Biochemist: This site on the DUF1488 domain-containing protein mixes charged side chains with exposed strand and loop backbone. How does an antibody Fv replace the water around so many polar groups?

The target is: MEQSLRNFALSHNGQSVTFDIVVQKRAIGCSITRDALERHFWLERGADESHLSKAFGNGQRRITAVAERKALAKGSTHVLITADDFEYR

The starting Fv is: VH: QVQLVQSGAEVKKPGSSVKVSCKASGYTFSSMILSWVRQAPGQGLEYLGIIVPSYGEANYNEKFKGRVTITADKSTSTAYMELSSLRSEDTAVYYCARLYHPPSTRNAPPAVWGQGTMVTVSS VL: DVVMTQSPLSLPVTLGQPASISCRSSQSLLGDDGINYLYWFQQRPGQSPRRLIYEASNRDSGVPDRFSGSGSGTDFTLKISRVEAEDVGVYYCMQNLYWPLTFGQGTKLEIK

Structural biologist: We have only predictions to go on, since both structures and outcomes are computed rather than measured. Numbering is sequential along each chain. Antibody residues are marked heavy or light; the rest are the target's. Each trial modifies the parent, the best design so far.

Biochemist: Heavy Pro103, in CDR-H3, grazes His78. Does p.Pro103Arg bind more tightly than the parent?

Structural biologist: No, predicted binding is essentially unchanged. Arginine pairs with Asp20, lies against Thr18 and Phe19, and hydrogen-bonds to Asn7's backbone. Heavy Tyr100 loses its bond to Gly29, perhaps offsetting this. The parent stays.

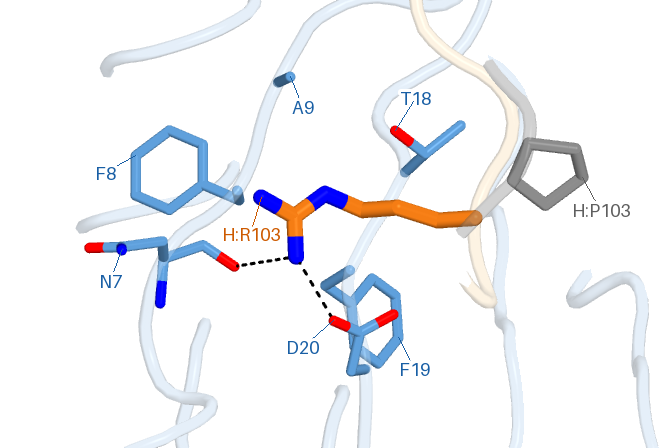
Heavy p.Pro103Arg near Asn7, Thr18 and Asp20, with the old side chain gray, the new orange and the target blue. Throughout, dashed lines are the polar contacts of just the one model drawn; the text follows the consensus of the predictions, so the two can differ.

Biochemist: Heavy Ser54 has no lasting contact, while light Leu97's backbone bonds to Thr77. Could heavy p.Ser54Met with light p.Leu97Pro weaken the interaction?

Structural biologist: Yes, it is predicted to weaken greatly. No reliable pose emerges, but proline may distort the CDR-L3 backbone that holds Thr77.

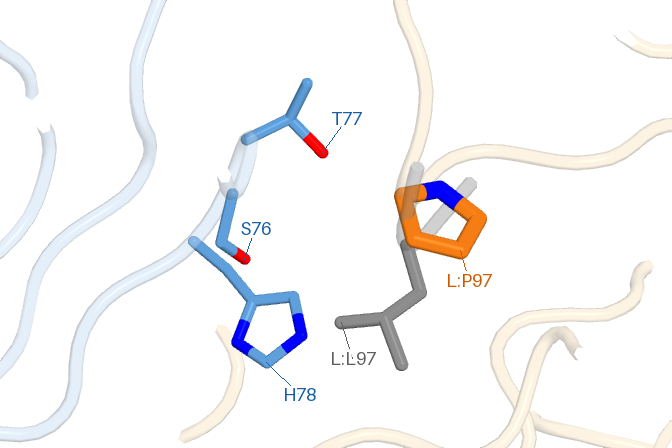
Light p.Leu97Pro near Ser76, Thr77 and His78.

Biochemist: In CDR-H2, heavy Tyr55 touches Val22 and bonds to Ser4's backbone; heavy Asn59 meets Lys25 and Arg26. How do p.Tyr55Thr and p.Asn59Pro together alter recognition?

Structural biologist: Modelled recognition worsens, and the new contacts are uncertain. Either losing the aromatic ring or constraining the backbone could be responsible.

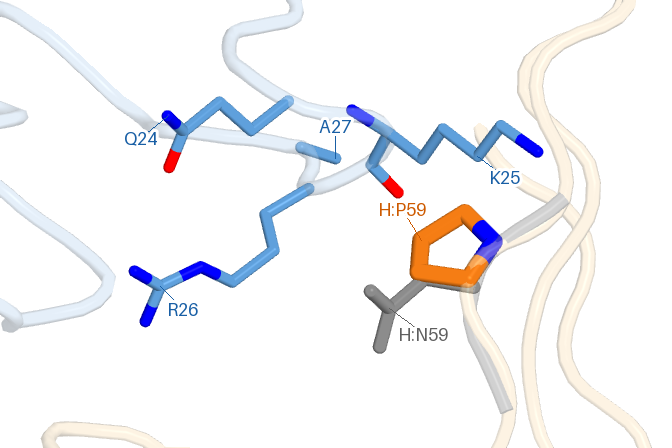
Heavy p.Asn59Pro overlaid on the parent's pose near Lys25 and Arg26.

Biochemist: Heavy Ser31 brushes Asn7, and heavy Tyr100 bonds to the backbones of Gly29 and Thr77. Would p.Ser31Leu with p.Tyr100Gln hurt binding?

Structural biologist: Yes, it's predicted to hurt. The placement is unreliable, though glutamine may fail to span those backbone sites.

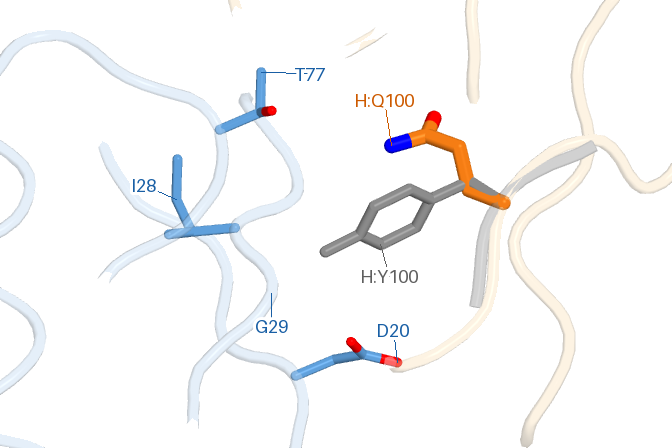
Heavy p.Tyr100Gln near Gly29 and Thr77.

Biochemist: Characterise heavy p.Ser54Arg with heavy p.Pro103Leu, replacing the unengaged serine and the proline beside His78.

Structural biologist: Predicted binding is about the same, so neither is kept. Heavy Arg54 bonds to Asn7 and pairs with Asp20, while heavy Leu103 meets Asn7, Phe8, Thr18 and Phe19. Heavy Asn59 leaves Arg26. The added contacts may only repay the cost of displacing water.

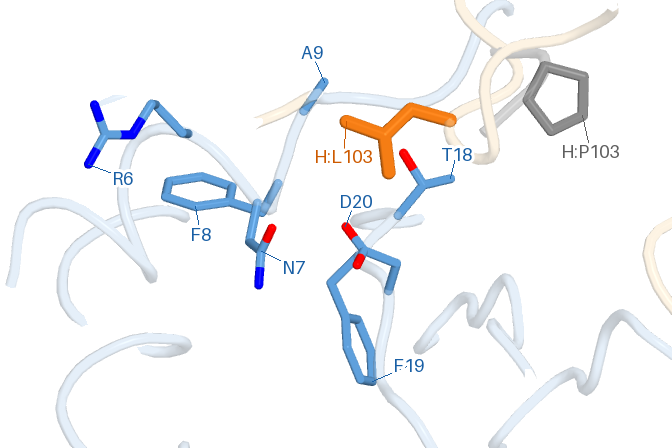
Heavy p.Pro103Leu near Phe8, Thr18 and Phe19, with the parent overlaid.

Biochemist: Light Trp99 rests against Arg26 and Thr77. Does light p.Trp99Arg, with heavy p.Pro103Ser beside His78, tighten binding?

Structural biologist: No; predicted binding is far weaker, with no dependable pose. A positive charge facing Arg26 is a plausible cause, though neither substitution is isolated.

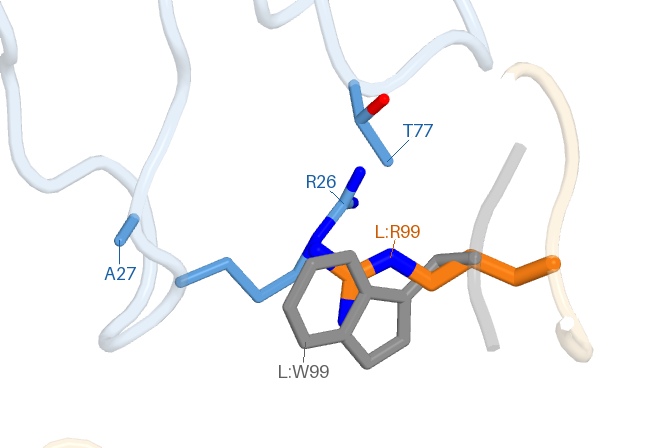
Light p.Trp99Arg near Arg26, Ala27 and Thr77.

Biochemist: Take that tryptophan again, and the tyrosine bridging Gly29 and Thr77. Could light p.Trp99Tyr with heavy p.Tyr100Arg weaken the interaction?

Structural biologist: Unlikely; it is predicted to strengthen, and this becomes the parent. Heavy Arg100 forms a salt bridge with Asp20 and bonds to Thr77's backbone. Light Tyr99 preserves the packing and adds a hydrogen bond to Ala27's backbone. Either new polar pairing could explain the gain.

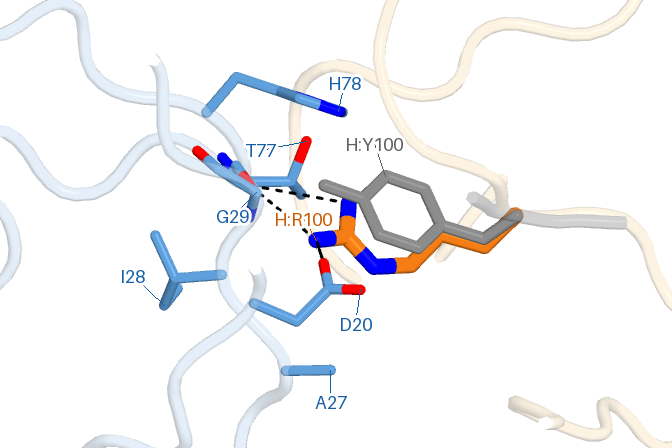
Heavy p.Tyr100Arg near Asp20 and Thr77.

Biochemist: Heavy Ser104 now shares a backbone hydrogen bond with His12. How does p.Ser104Ile alter recognition?

Structural biologist: Computed recognition is essentially unchanged, so serine stays. Isoleucine makes no lasting contact, but heavy Arg100 gains a bond to Ala27's backbone, possibly compensating.

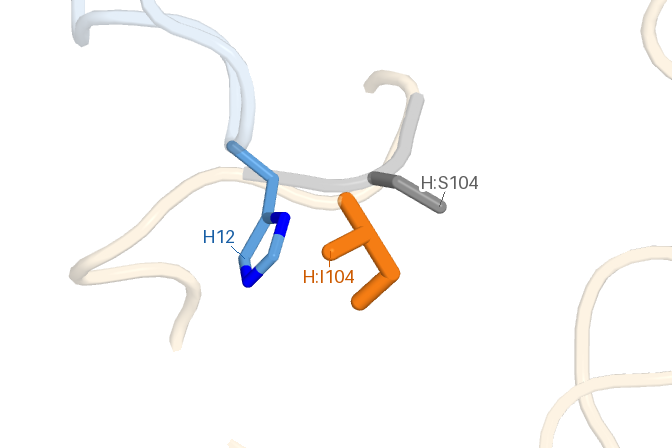
Heavy p.Ser104Ile near His12.

Biochemist: Heavy Asn59 touches Lys25 and Arg26, and heavy Pro103 now touches Thr18 and His78. Would p.Asn59Asp with p.Pro103Arg hurt?

Structural biologist: No, it's predicted to help, actually, and both carry forward. Heavy Asp59 adds a salt bridge with Arg26. Heavy Arg103 bonds through its backbone to Thr18 and Asp20, and lies along Thr18, Phe19, Gly29 and His78. That arginine alone is neutral in the starting design, so the gain may reflect the aspartate or the changed surroundings.

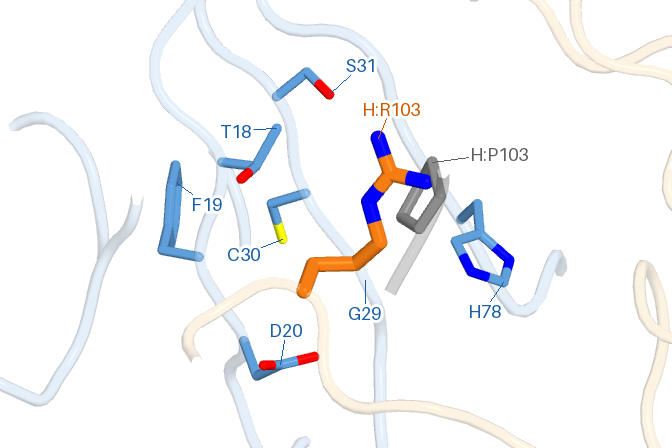
Heavy p.Pro103Arg near Thr18, Phe19 and Asp20, with the parent overlaid.

Biochemist: Heavy Asp59 holds Arg26, while light Asp33 skims Leu80. Characterise heavy p.Asp59Tyr with light p.Asp33Phe.

Structural biologist: Predicted binding is severely impaired, and the contacts cannot be trusted. Removing both acids probably suits this lysine- and arginine-bearing surface poorly.

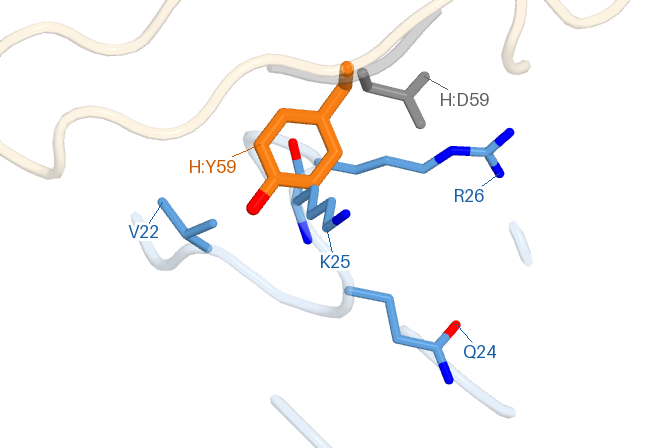
Heavy p.Asp59Tyr overlaid on the parent's pose near Lys25 and Arg26.

Biochemist: Heavy Pro102 only just reaches Asp20. Does p.Pro102Arg bind more tightly?

Structural biologist: No, expected binding is essentially unchanged, and proline stays. Arginine does pair with Asp20, but heavy Arg103 already engages that residue, so another partner may add little.

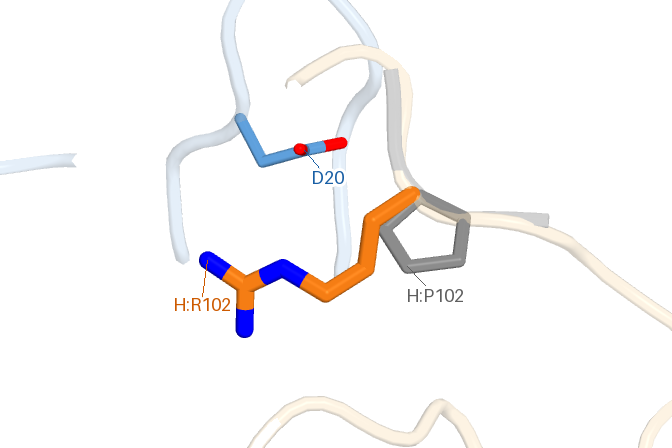
Heavy p.Pro102Arg near Asp20.

Biochemist: Light Asn96 bonds to Thr77 through its backbone. Could p.Asn96Asp weaken the interaction?

Structural biologist: Unlikely; the prediction is stronger binding, making this the parent. The local bond persists. Farther away, heavy Arg106 gains bonds to the backbones of Leu10 and Ser11, while heavy Arg100 loses its bond to Thr77. The charge may reposition CDR-H3, but local contacts don't explain the gain.

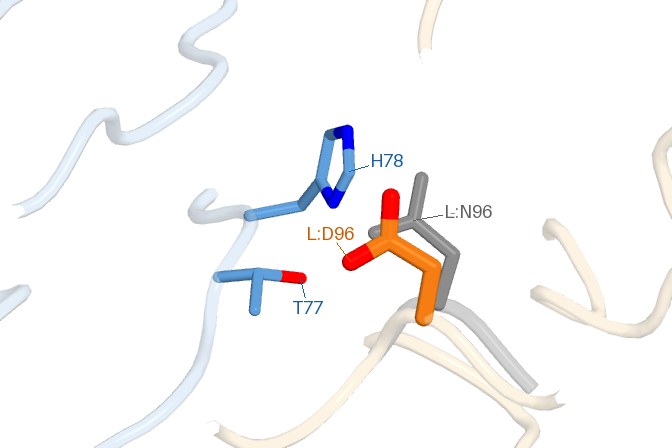
Light p.Asn96Asp near Thr77 and His78.

Biochemist: Light Leu97 touches Ser76 and bonds to Thr77; light Tyr98 covers Gly75 and Ser76. How do p.Leu97Glu and p.Tyr98Lys together alter recognition?

Structural biologist: Modelled recognition is about the same, and the parent stays. Glutamate bonds to Ser76, and lysine to Lys74's backbone. The main-chain bonds to Thr77 survive, suggesting that they matter more than these side chains.

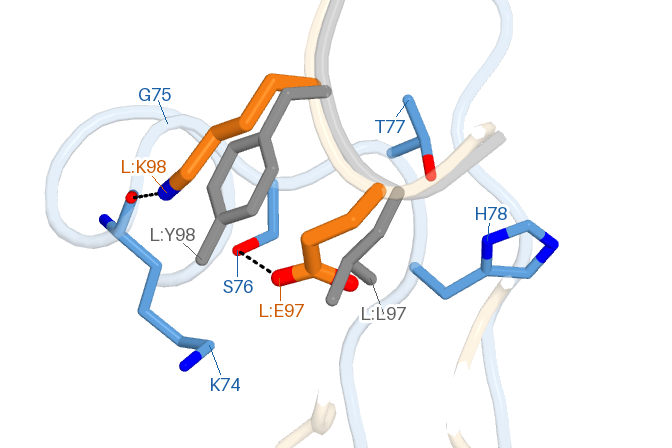
Light p.Leu97Glu and p.Tyr98Lys near Lys74, Ser76 and Thr77.

Biochemist: Light Asp96 contacts Thr77 through its backbone. Would p.Asp96Tyr hurt?

Structural biologist: Yes, it's predicted to hurt, although tyrosine keeps that bond and adds packing against Thr77. Heavy Arg100 pairs with Asp20 but loses its bond to Ala27. Aspartate outperforms both neutral residues here, suggesting that its charge helps indirectly.

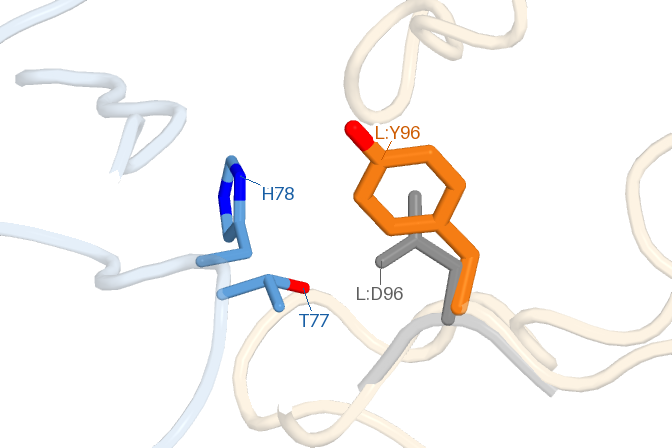
Light p.Asp96Tyr near Thr77 and His78.

Biochemist: Heavy Arg103 spans Thr18 to Asp20 and Gly29; light Tyr99 meets Arg26, Ala27 and Thr77. Characterise heavy p.Arg103Pro with light p.Tyr99Ala.

Structural biologist: Computed binding is greatly impaired. Proline retains only Thr18 and alanine only Arg26, probably loosening the grip of both chains.

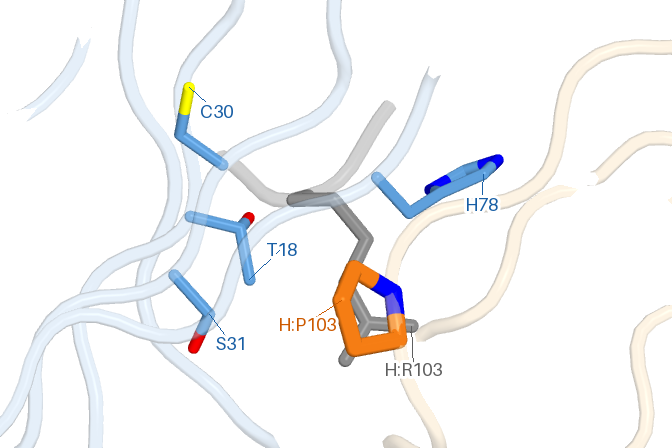
Heavy p.Arg103Pro near Thr18 and His78, with the parent overlaid.

Biochemist: Does light p.Tyr99Ala alone, replacing the ring against Arg26 and Thr77, bind more tightly than the parent?

Structural biologist: No; predicted binding is weaker, likely because the Ala27 bond and Thr77 packing disappear. The loss is smaller than with both substitutions, suggesting that heavy Arg103 also contributes here.

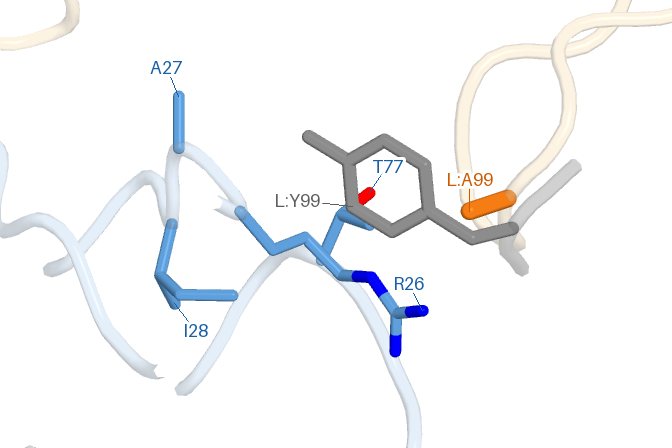
Light p.Tyr99Ala near Arg26, Ala27 and Thr77.

Biochemist: Which design is best overall?

Structural biologist: It carries heavy p.Asn59Asp, p.Tyr100Arg and p.Pro103Arg, with light p.Asn96Asp and p.Trp99Tyr. Its interface is confidently modelled, and its predicted binding is far better than the starting design's.

Its sequence is: VH: QVQLVQSGAEVKKPGSSVKVSCKASGYTFSSMILSWVRQAPGQGLEYLGIIVPSYGEADYNEKFKGRVTITADKSTSTAYMELSSLRSEDTAVYYCARLRHPRSTRNAPPAVWGQGTMVTVSS VL: DVVMTQSPLSLPVTLGQPASISCRSSQSLLGDDGINYLYWFQQRPGQSPRRLIYEASNRDSGVPDRFSGSGSGTDFTLKISRVEAEDVGVYYCMQDLYYPLTFGQGTKLEIK

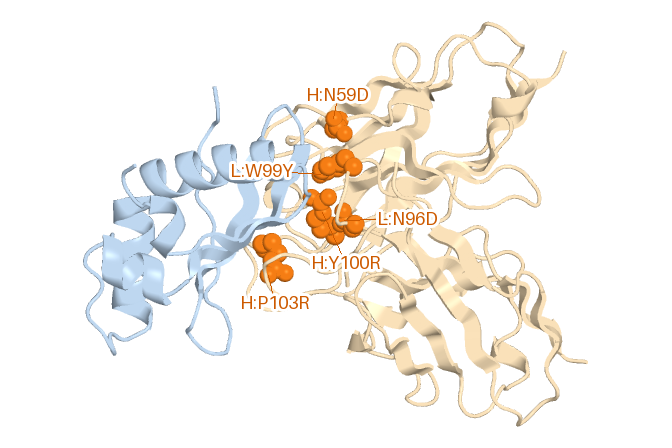
The final complex, with the target pale blue, the binder pale orange and the changed side chains as orange spheres.

Biochemist: What does this target want from a binder?

Structural biologist: The predictions favor matched charges and hydrogen bonds involving backbone. On the heavy chain, that means an acid at 59 facing Arg26, arginine at 100 reaching Ala27's backbone, and arginine at 103 along Thr18 to Asp20, although their benefits appear alongside other substitutions. Heavy Arg106, never varied, holds Leu10 to His12 and pairs with Glu49.

On the light chain, they favor aspartate at 96, a backbone at 97 free to bond with Thr77, and an aromatic ring at 99, with tyrosine's hydroxyl able to reach Ala27. Light Asp32, also unvaried, pairs with Lys74.

They disfavor tyrosine at light 96 and alanine at light 99. Combinations that put proline at light 97, proline or tyrosine at heavy 59, or arginine at light 99 also fare poorly. Simply adding another salt bridge to Asp20 brings no dependable predicted gain.